Variants of a nanobody against a plant glutamine amidotransferase domain protein

The target is a glutamine amidotransferase domain-containing protein from Mesangiospermae, the group that holds most flowering plants; the chain shown may be one domain of it.

Target sequence: MKVVVADSADEATRRSSRRYALLLAAQDSEYVLKAYGGYFNVFVSAFGGGECKEEEAWDMFRAVDGELPAAEALAGYDGFVISGSPHDAYADELWILRLCLLVRDLVAARKRVLGICFGHQVICRALGGRVGKARTGGWDIGIREVTMAPTLPPCGFLHGLPPYAKITECHQDEVWEAPEGADVLAWSDKTGVEMFCVGDRVLGIQGHPEYTGDILLSLIDRLASSDSITMSFAEAVKRQLEATGPDREFWLKLCKSFLKTEEA

The binder is a nanobody, a single antibody domain that meets its target mainly through three loops, CDR1, CDR2 and CDR3.

Starting binder sequence: QVQLQESGGGLVQPGGSLRLSCTASESVFPNNTMGWYRQISGKERELVARIRRIGGVADYSDSVKGRFTITRDNTKNTVYLQMNSLKRGDTAVYYCNARVPTRRRIEDIWGQGTQVTVSS

This is the structural model for those sequences.
């Protein structure tokens, strides 16, 4: 299987393979640029490939810069992923409002939409839910155990969920109330809604399946050096990361299953 | 709706022990987590200990590790907090908590609180 990376839709790839769009809601960090060539590569490495032998292509749109796919191009995509961001999903910045409108169009067109961190919150907002500052206050950073709902909607990608899983977290905001018609799929002690779906085509995850340990460590260092978190808090999280890690393989499989388990 | 009823608070000397209990009015979810928070006067409510229904795995705040033990009896819908080697800094109102998912949000269910006072 081959994953094709493109800045815009490739007509030949579009006709013979699955096609996904990454809507980047943040600028690339210096570390991620140097180590991975940008967040696009991180997401494609995490969510690309899988059990399917068909070719797939990934296009990048820098949503944070106001770059979104045209309405006419949406039909050519099998799924959409919205990245995390340091921006507040509840803010009234024009690019965020336009991203919310796009989400509504994608859902109306029955496209698969996966939101990660900021993207999880934007999907919630776009569909009429409520998002705001974390109710417990402060940052949720590190490895967080989430509890899965004991009764799940009958979606194939939810088959076999464990009762608990550990996920990488780095956020200050949360979904207070999922949209009408949603099902909350997971929660934690620090963050309320950790995962929700709307039917079988919309999935939001508050944590970061795509992060590796080094990416989180670089974020912790950046936050500490900018005084967004204390050095003692940063050191405590780093010790946690030495002792435990996320169930990354599980989360990646879940996201891939959601994006690619489309049957005729 | 689930209601939580705490008991077992009281006055104790430093170094003493108390056992708190919290009974849920009905069975909560199979995967639920129940726990204890405390509010020291003039401070925000903070986590003390939580325990999962399945597997009985417990988590503790650093301030109580090694001194407090949380357990649960699922047949009685009850969790217990055994507090040993109590210090004056443990004086607080202790609240039982359960997180209860609704379809669209997660709600915290709280007990009324029970006072623990550590004083000589």
């Amino acid at each position: 299987m081959k994953v094709v990376v493109a800045d815009s839709a490739d007509e030949a790839t579009r006709r013979s393979s699955r096609r996904y769009a990454l809507l980047l809601a943040a600028q690339d960090s210096e570390y991620v640029l140097k180590a991975y060539g940008g967040y696009f590569n991180v997401f494609v490495s995490a969510f690309g490939g899988g059990e399917c032998k068909e070719e797939e292509a990934w296009d990048m749109f820098r949503a944070v810069d106001g770059e979104l796919p045209a309405a006419e191009a949406l039909a050519g995509y099998d799924g959409f992923v919205i990245s995390g961001s340091p921006h507040d999903a509840y803010a009234d910045e024009l690019w965020i409002l336009r991203l919310c409108l796009l989400v509504r169009d994608l859902v109306a067109a029955r496209k698969r939409v996966l939101g990660i961190c900021f993207g999880h919150q934007v999907i919630c907002r776009a569909l009429g839910g409520r998002v705001g500052k974390a109710r417990t206050g402060g940052w949720d950073i590190g490895i967080r155990e989430v509890t899965m709902a004991p009764t799940l909607p009958p979606c194939g990608f939810l088959h076999g969920l464990p009762p608990y899983a550990k996920i990488t977290e780095c956020h200050q905001d949360e979904v207070w109330e999922a949209p009408e018609g949603a099902d909350v799929l997971a929660w934690s002690d620090k963050t309320g809604v950790e995962m929700f779906c709307v039917g079988d085509r919309v999935l939001g995850i508050q944590g970061h399946p795509e992060y590796t340990g080094d990416i989180l460590l670089s974020l912790i260092d950046r936050l500490a050096s900018s005084d967004s978190i204390t050095m003692s808090f940063a050191e405590a999280v780093k010790r946690q990361l030495e002792a435990t890690g996320p169930d990354r393989e599980f989360w990646l499989k879940l996201c891939k299953s959601f994006l690619k388990t489309e049957e005729a | 709706q689930v209601q939580l009823q705490e008991s077992g608070g009281g006055l104790v000397q430093p170094g003493g022990s108390l056992r708190l209990s919290c009974t849920a009015s009905e069975s909560v979810f199979p995967n639920n987590t129940m726990g204890w928070y405390r509010q020291i006067s003039g401070k925000e409510r903070e986590l003390v200990a939580r325990i999962r229904r399945i597997g009985g795995v417990a988590d503790y705040s650093d301030s109580v590790k090694g001194r407090f033990t949380i357990t649960r009896d699922n047949t009685k819908n009850t969790v217990y907090l055994q507090m040993n080697s109590l210090k004056r800094g443990d004086t607080a109102v202790y609240y039982c908590n359960a997180r209860v998912p609704t379809r669209r949000r997660i709600e915290d269910i709280w007990g009324q609180g029970t006072q623990v006072t550590v004083s000589s």

Residues are numbered sequentially along each chain, not by an antibody scheme. Both the structures and the effects on binding described here are computed, and none has been tested by experiment.

The site on the target combines strands and loops. It has an acidic side, with Glu145, Glu177, Glu180, Asp183 and Asp189, and a greasy side, with Val184, Trp187 and Val193 beside Gly192. Pro150, Pro163 and Tyr164 form a further patch. In the starting model, the binder's CDR1 lies over that patch, while arginines from CDR2 and CDR3 face the acids: Arg50 pairs with Asp189, Arg52 with Glu145, Arg103 with Asp183, and Arg105 with Glu177. This starting binder is the first parent.

The first variant carries two changes, Asn31Tyr in CDR1 and Ile106Glu in CDR3. Its predicted affinity is far lower, and the parent stays as it was. In the parent, the Asn31 side chain hydrogen-bonds to the backbone of the target's Met148, its own backbone bonds to Tyr164, and it touches Pro163. Ile106 rests against Val184, Trp187, Gly192 and Val193. The model finds no reliable placement for the variant, so its new contacts cannot be read. A charged glutamate probably suits that greasy pocket poorly, but the two changes came together and neither can be blamed alone.

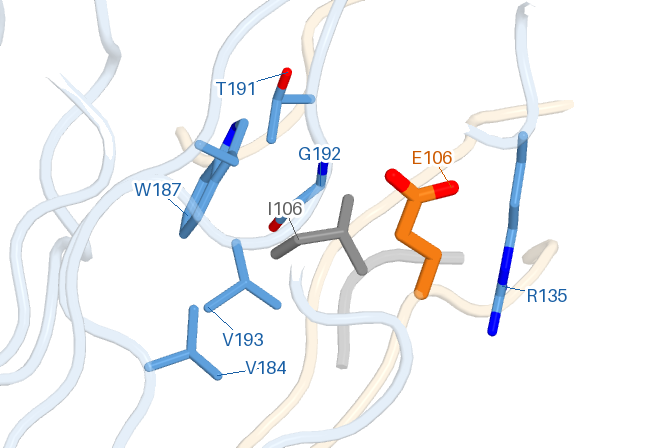
Close-up of Ile106Glu near the target's Arg135, Val184, Trp187, Thr191, Gly192 and Val193, with the old side chain gray, the new one orange and the target's residues blue. Only one of the repeated predictions is pictured each time, with dashes for its possible hydrogen bonds; the text goes by what most predictions agree on, which may be fewer bonds.

Two CDR3 changes, Arg104Thr and Ile106Val, make up the next variant. Its predicted binding is stronger, and both changes are carried into the new parent. Arg104 had paired with Glu177 and Glu180 and lain along Ala178 and Pro179. Thr104 gives up those salt bridges but hydrogen-bonds to Glu177, and its backbone still bonds to that of Ala178. Val106 keeps its contact with Trp187, Gly192 and Val193 and loses the one with Val184. The contact list, shorter than before, does not explain the gain, nor does it show which change matters more.

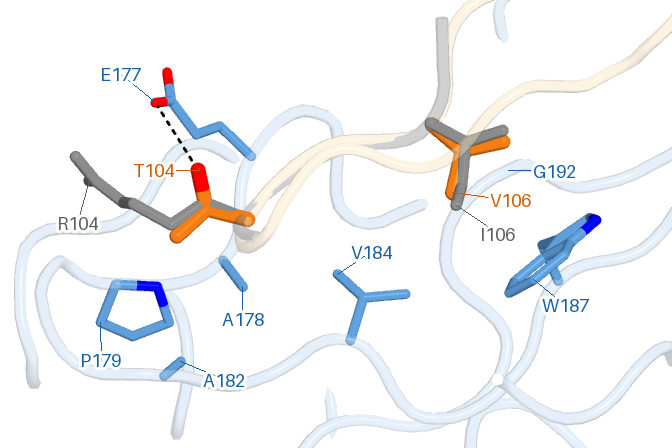
Close-up of Arg104Thr and Ile106Val, with the target's Glu177, Ala178, Pro179, Ala182, Val184, Trp187 and Gly192.

The following variant combines Arg50Asp in CDR2 with Arg103Lys in CDR3. It is predicted to impair binding severely, and the parent is kept. Arg50 forms a salt bridge with the target's Asp189. Arg103 does the same with Asp183, and its side chain also reaches the backbone of Ala182. No dependable pose emerges for the pair. Aspartate at position 50 would set negative against negative at Asp189, a likely source of trouble, whereas lysine at 103 at least keeps the positive charge. Still, the variant does not separate the two effects.

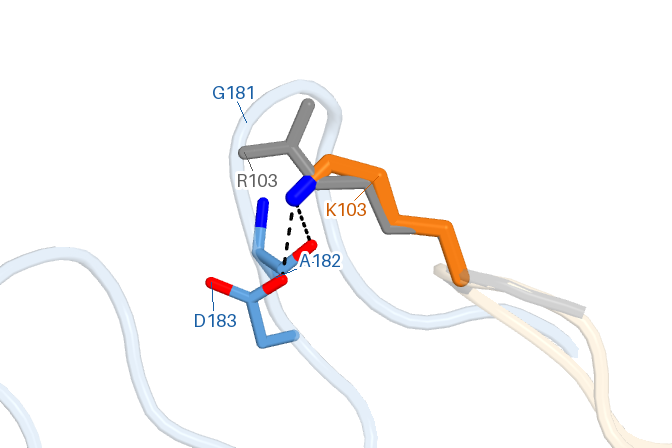
Close-up of Arg103Lys beside the target's Gly181, Ala182 and Asp183.

Phe29Met in CDR1 is joined with Val106Glu in CDR3. The modelled interface deteriorates sharply, and neither change is kept. Phe29 lies on the target's Pro150, and Val106 sits against Trp187, Gly192 and Val193. Once more the model settles on no trustworthy arrangement. Methionine is still greasy, so the buried charge at 106 is the likelier problem, though this remains an inference from a paired change.

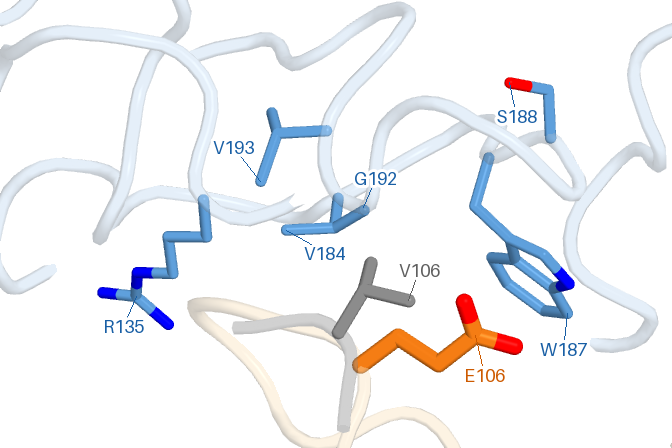
Close-up of Val106Glu, with the target's Arg135, Val184, Trp187, Ser188, Gly192 and Val193.

Thr33Asp in CDR1 and Ile54Val in CDR2 are tried together. Predicted affinity is higher, and both changes join the parent. Thr33 had only grazed Thr147 and Tyr164; Asp33 hydrogen-bonds to Tyr164 and lies against it. Val54 stays on Pro163, as Ile54 did. Nearby, the Arg53 side chain now reaches the backbone of Met148 and touches Pro150, while Asn31 loses its own bond to Met148. The new polar contact with Tyr164 may contribute to the gain, but the share of each change is unknown.

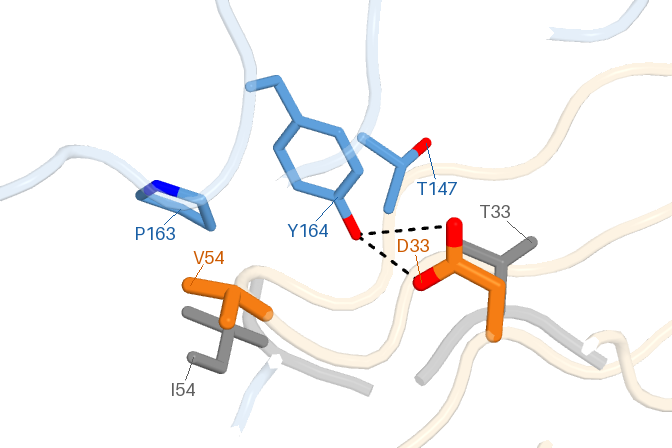
Close-up of Thr33Asp and Ile54Val near the target's Thr147, Pro163 and Tyr164, with the old binder laid onto the new pose.

Met34Ile, also in CDR1, is a single change. The variant is predicted to improve binding, and isoleucine is carried forward. Neither side chain has a steady contact with the target, so any benefit must be indirect, perhaps through packing inside the binder. The one difference at the interface is that the Arg103 side chain gains a hydrogen bond to the backbone of Gly181.

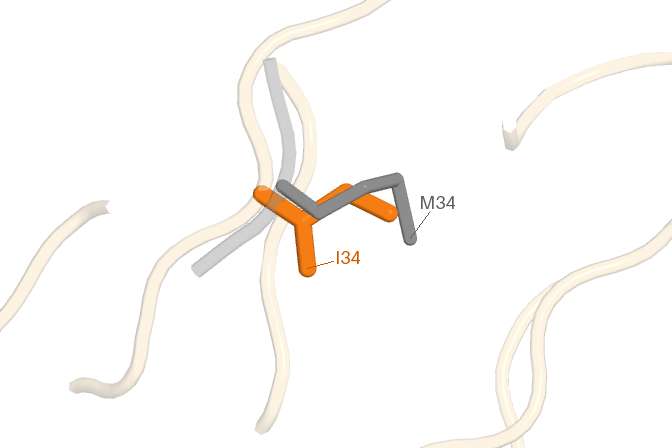
Close-up of Met34Ile, where no target residue is close enough to be drawn.

Val57Thr in CDR2 is paired with Pro101Asn in CDR3. Predicted binding is weaker, and the parent stands. Position 57 has no steady target contact before or after. Pro101 rests on Trp187; Asn101 does too, and its side chain adds a hydrogen bond to the backbone of Val184. Meanwhile Arg103 loses its bond to the backbone of Ala182. The bond gained evidently does not make up for whatever is lost, but this variant alone cannot say which change is responsible.

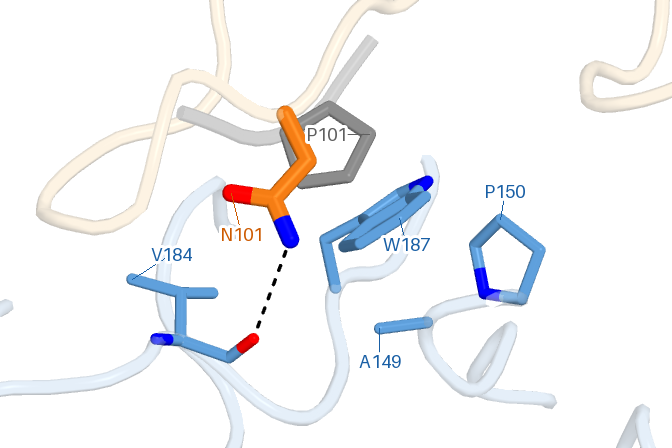
Close-up of Pro101Asn, with the target's Ala149, Pro150, Val184 and Trp187.

Pro101Asn is then made by itself. The modelled interface is again worse, so the loss can be assigned to asparagine here, and proline remains. The same bond to Val184 appears and the same Arg103 bond to Ala182 disappears, while Asn31 leaves Pro150 and Thr104 leaves Glu177. Proline is unusually rigid, and replacing it may let the loop shift away from the arrangement its neighbours need.

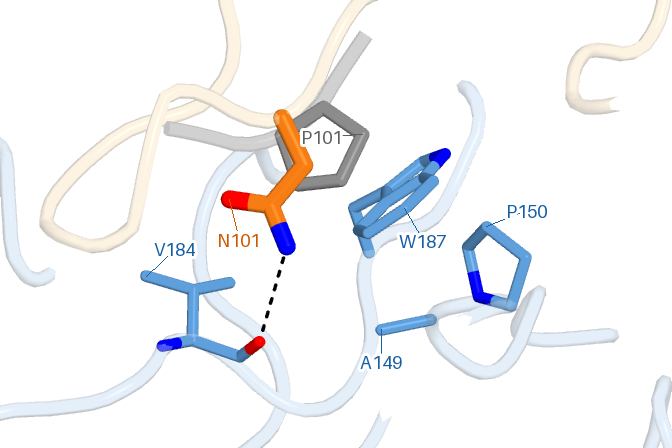
Close-up of Pro101Asn as a single change, beside the target's Ala149, Pro150, Val184 and Trp187.

Pro30Arg, in CDR1, is another single change. Predicted affinity is essentially unchanged, and the parent keeps its proline. In the current parent, Pro30 has no steady contact with the target, and Arg30 finds none either, which fits the flat result.

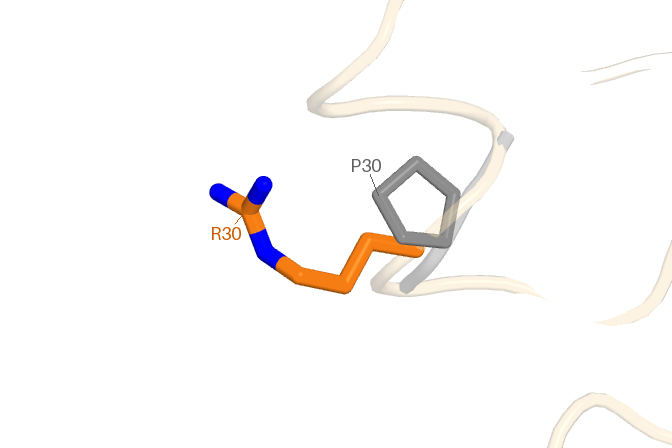
Close-up of Pro30Arg, with no target residue near enough to be drawn.

Pro30Arg and Pro101Asn are next combined. The variant is predicted to weaken binding, and neither change is adopted. Arg30 still makes no steady contact. Asn101 touches Val184 and Trp187 and bonds to the backbone of Val184, and Arg99 gains a bond to the backbone of Asp189, yet Thr104 loses its packing on Glu177. Since Pro30Arg alone is neutral and Pro101Asn alone is harmful in the predictions, asparagine is the probable cause.

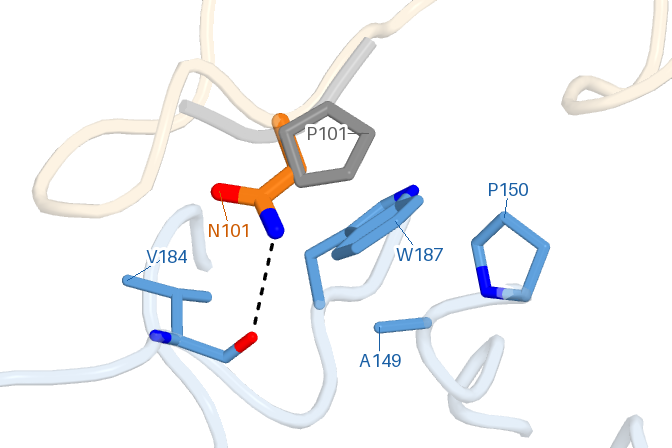
Close-up of Pro101Asn from the pair with Pro30Arg, with the target's Ala149, Pro150, Val184 and Trp187.

Pro30Arg is also tried with Arg99Lys in CDR3. Predicted binding is about the same, and the parent is retained. Arg99 hydrogen-bonds through its side chain to the backbone of Ser188; Lys99 gives this up and lies on Trp187 instead. Both residues carry a positive charge, which may be why the exchange costs so little.

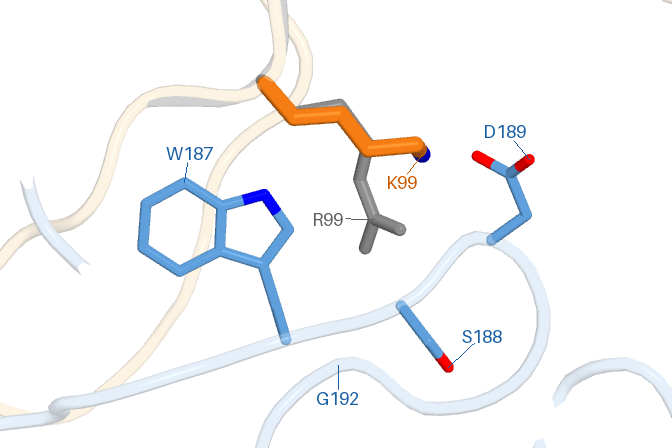
Close-up of Arg99Lys, with the target's Trp187, Ser188, Asp189 and Gly192.

Arg53Asp in CDR2 comes with Pro101Leu in CDR3. Predicted affinity is much lower, and the parent is unchanged. Arg53 bonds through its side chain to the backbone of Met148, touches Pro150, and bonds through its own backbone to Tyr164; Pro101 covers Trp187. No reliable pose is found for the variant. Aspartate is shorter than arginine and oppositely charged, so it probably cannot replace the Arg53 side-chain contacts, but the part played by leucine is not separated.

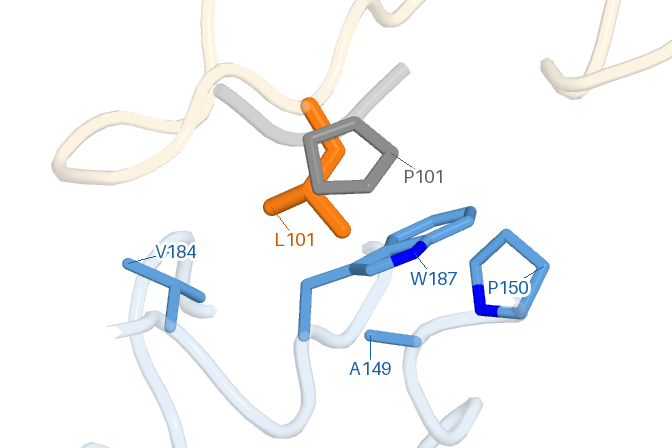
Close-up of Pro101Leu near the target's Ala149, Pro150, Val184 and Trp187.

Pro101Ile is a single change. It is predicted to impair binding severely, and proline stays. Ile101 actually touches more of the target, meeting Ala149 and Val184 as well as Trp187. However, Arg103 loses its bonds to the backbones of Gly181 and Ala182, and Thr104 leaves Glu177. Greasy contact at 101 does not seem to compensate for a disturbed loop.

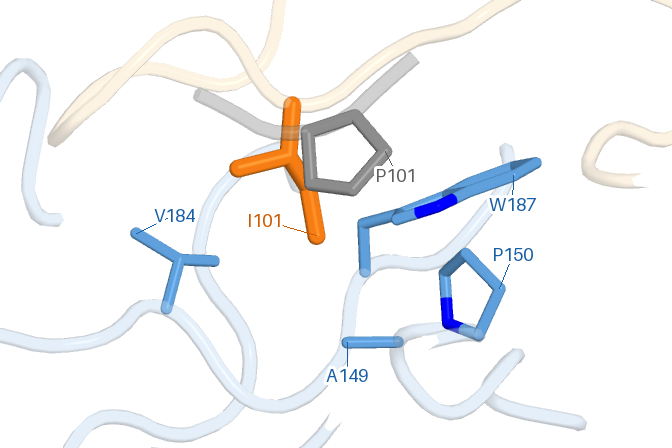
Close-up of Pro101Ile, with the target's Ala149, Pro150, Val184 and Trp187.

Pro101Leu is paired with Thr102Gly, its neighbour in CDR3. Predicted binding is weaker, and the parent holds. Leu101 lies on Val184 and Trp187, while Gly102 loses the faint touch Thr102 had on Val184. Arg103 loses both its backbone bonds and its salt bridge with Asp183. Glycine is highly flexible and may loosen the loop further, though the two effects cannot be told apart.

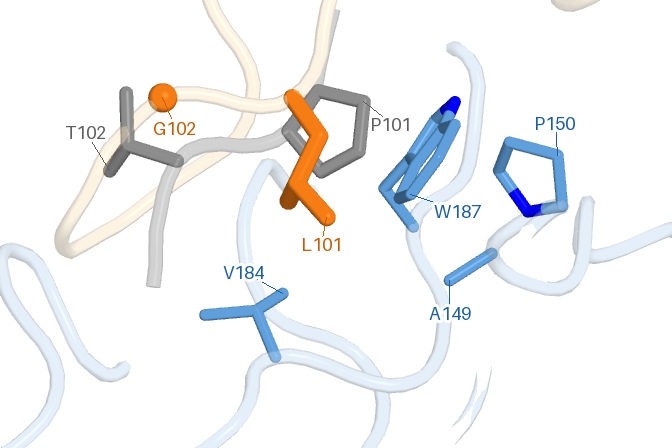
Close-up of Pro101Leu and Thr102Gly beside the target's Ala149, Pro150, Val184 and Trp187.

The best design is therefore the parent that came out of Met34Ile. It carries Thr33Asp, Met34Ile, Ile54Val, Arg104Thr and Ile106Val, and its predicted affinity is far higher than that of the starting binder.

Final binder sequence: QVQLQESGGGLVQPGGSLRLSCTASESVFPNNDIGWYRQISGKERELVARIRRVGGVADYSDSVKGRFTITRDNTKNTVYLQMNSLKRGDTAVYYCNARVPTRTRVEDIWGQGTQVTVSS

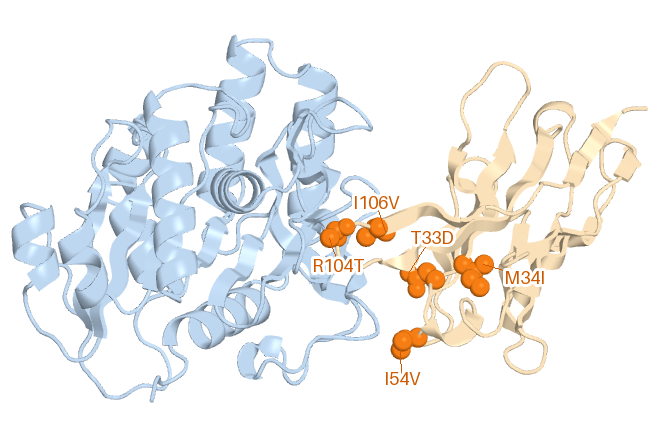
The whole final complex, with the target pale blue, the binder pale orange and the side chains that differ from the start shown as orange spheres.

Taken together, the predictions favor a binder that answers this site's acids with positive charge and its greasy patch with compact, uncharged side chains. Arg52 and Arg105 pair with Glu145 and Glu177, but were never varied. Arg50 and Arg103 face Asp189 and Asp183; they were changed only together, with a large predicted loss, so keeping both is the cautious choice. Position 99 appears to accept arginine or lysine. Arg53 is best kept, although its only replacement came alongside another change.

Position 101 gives the clearest lesson: proline is favored over asparagine and isoleucine, each tested alone, and leucine did poorly in both of its pairings. Extra contacts there are no guide to success. Position 106 calls for a small greasy residue such as valine against Trp187; glutamate is best avoided, since both variants containing it fell far behind, though each held a second change. Aspartate at 33, facing Tyr164, and threonine at 104, near Glu177, both belong to favored pairs, so their separate worth is uncertain. Isoleucine at 34 helps in the predictions without touching the target, a reminder that residues behind the interface can matter, while position 30 seems free to vary.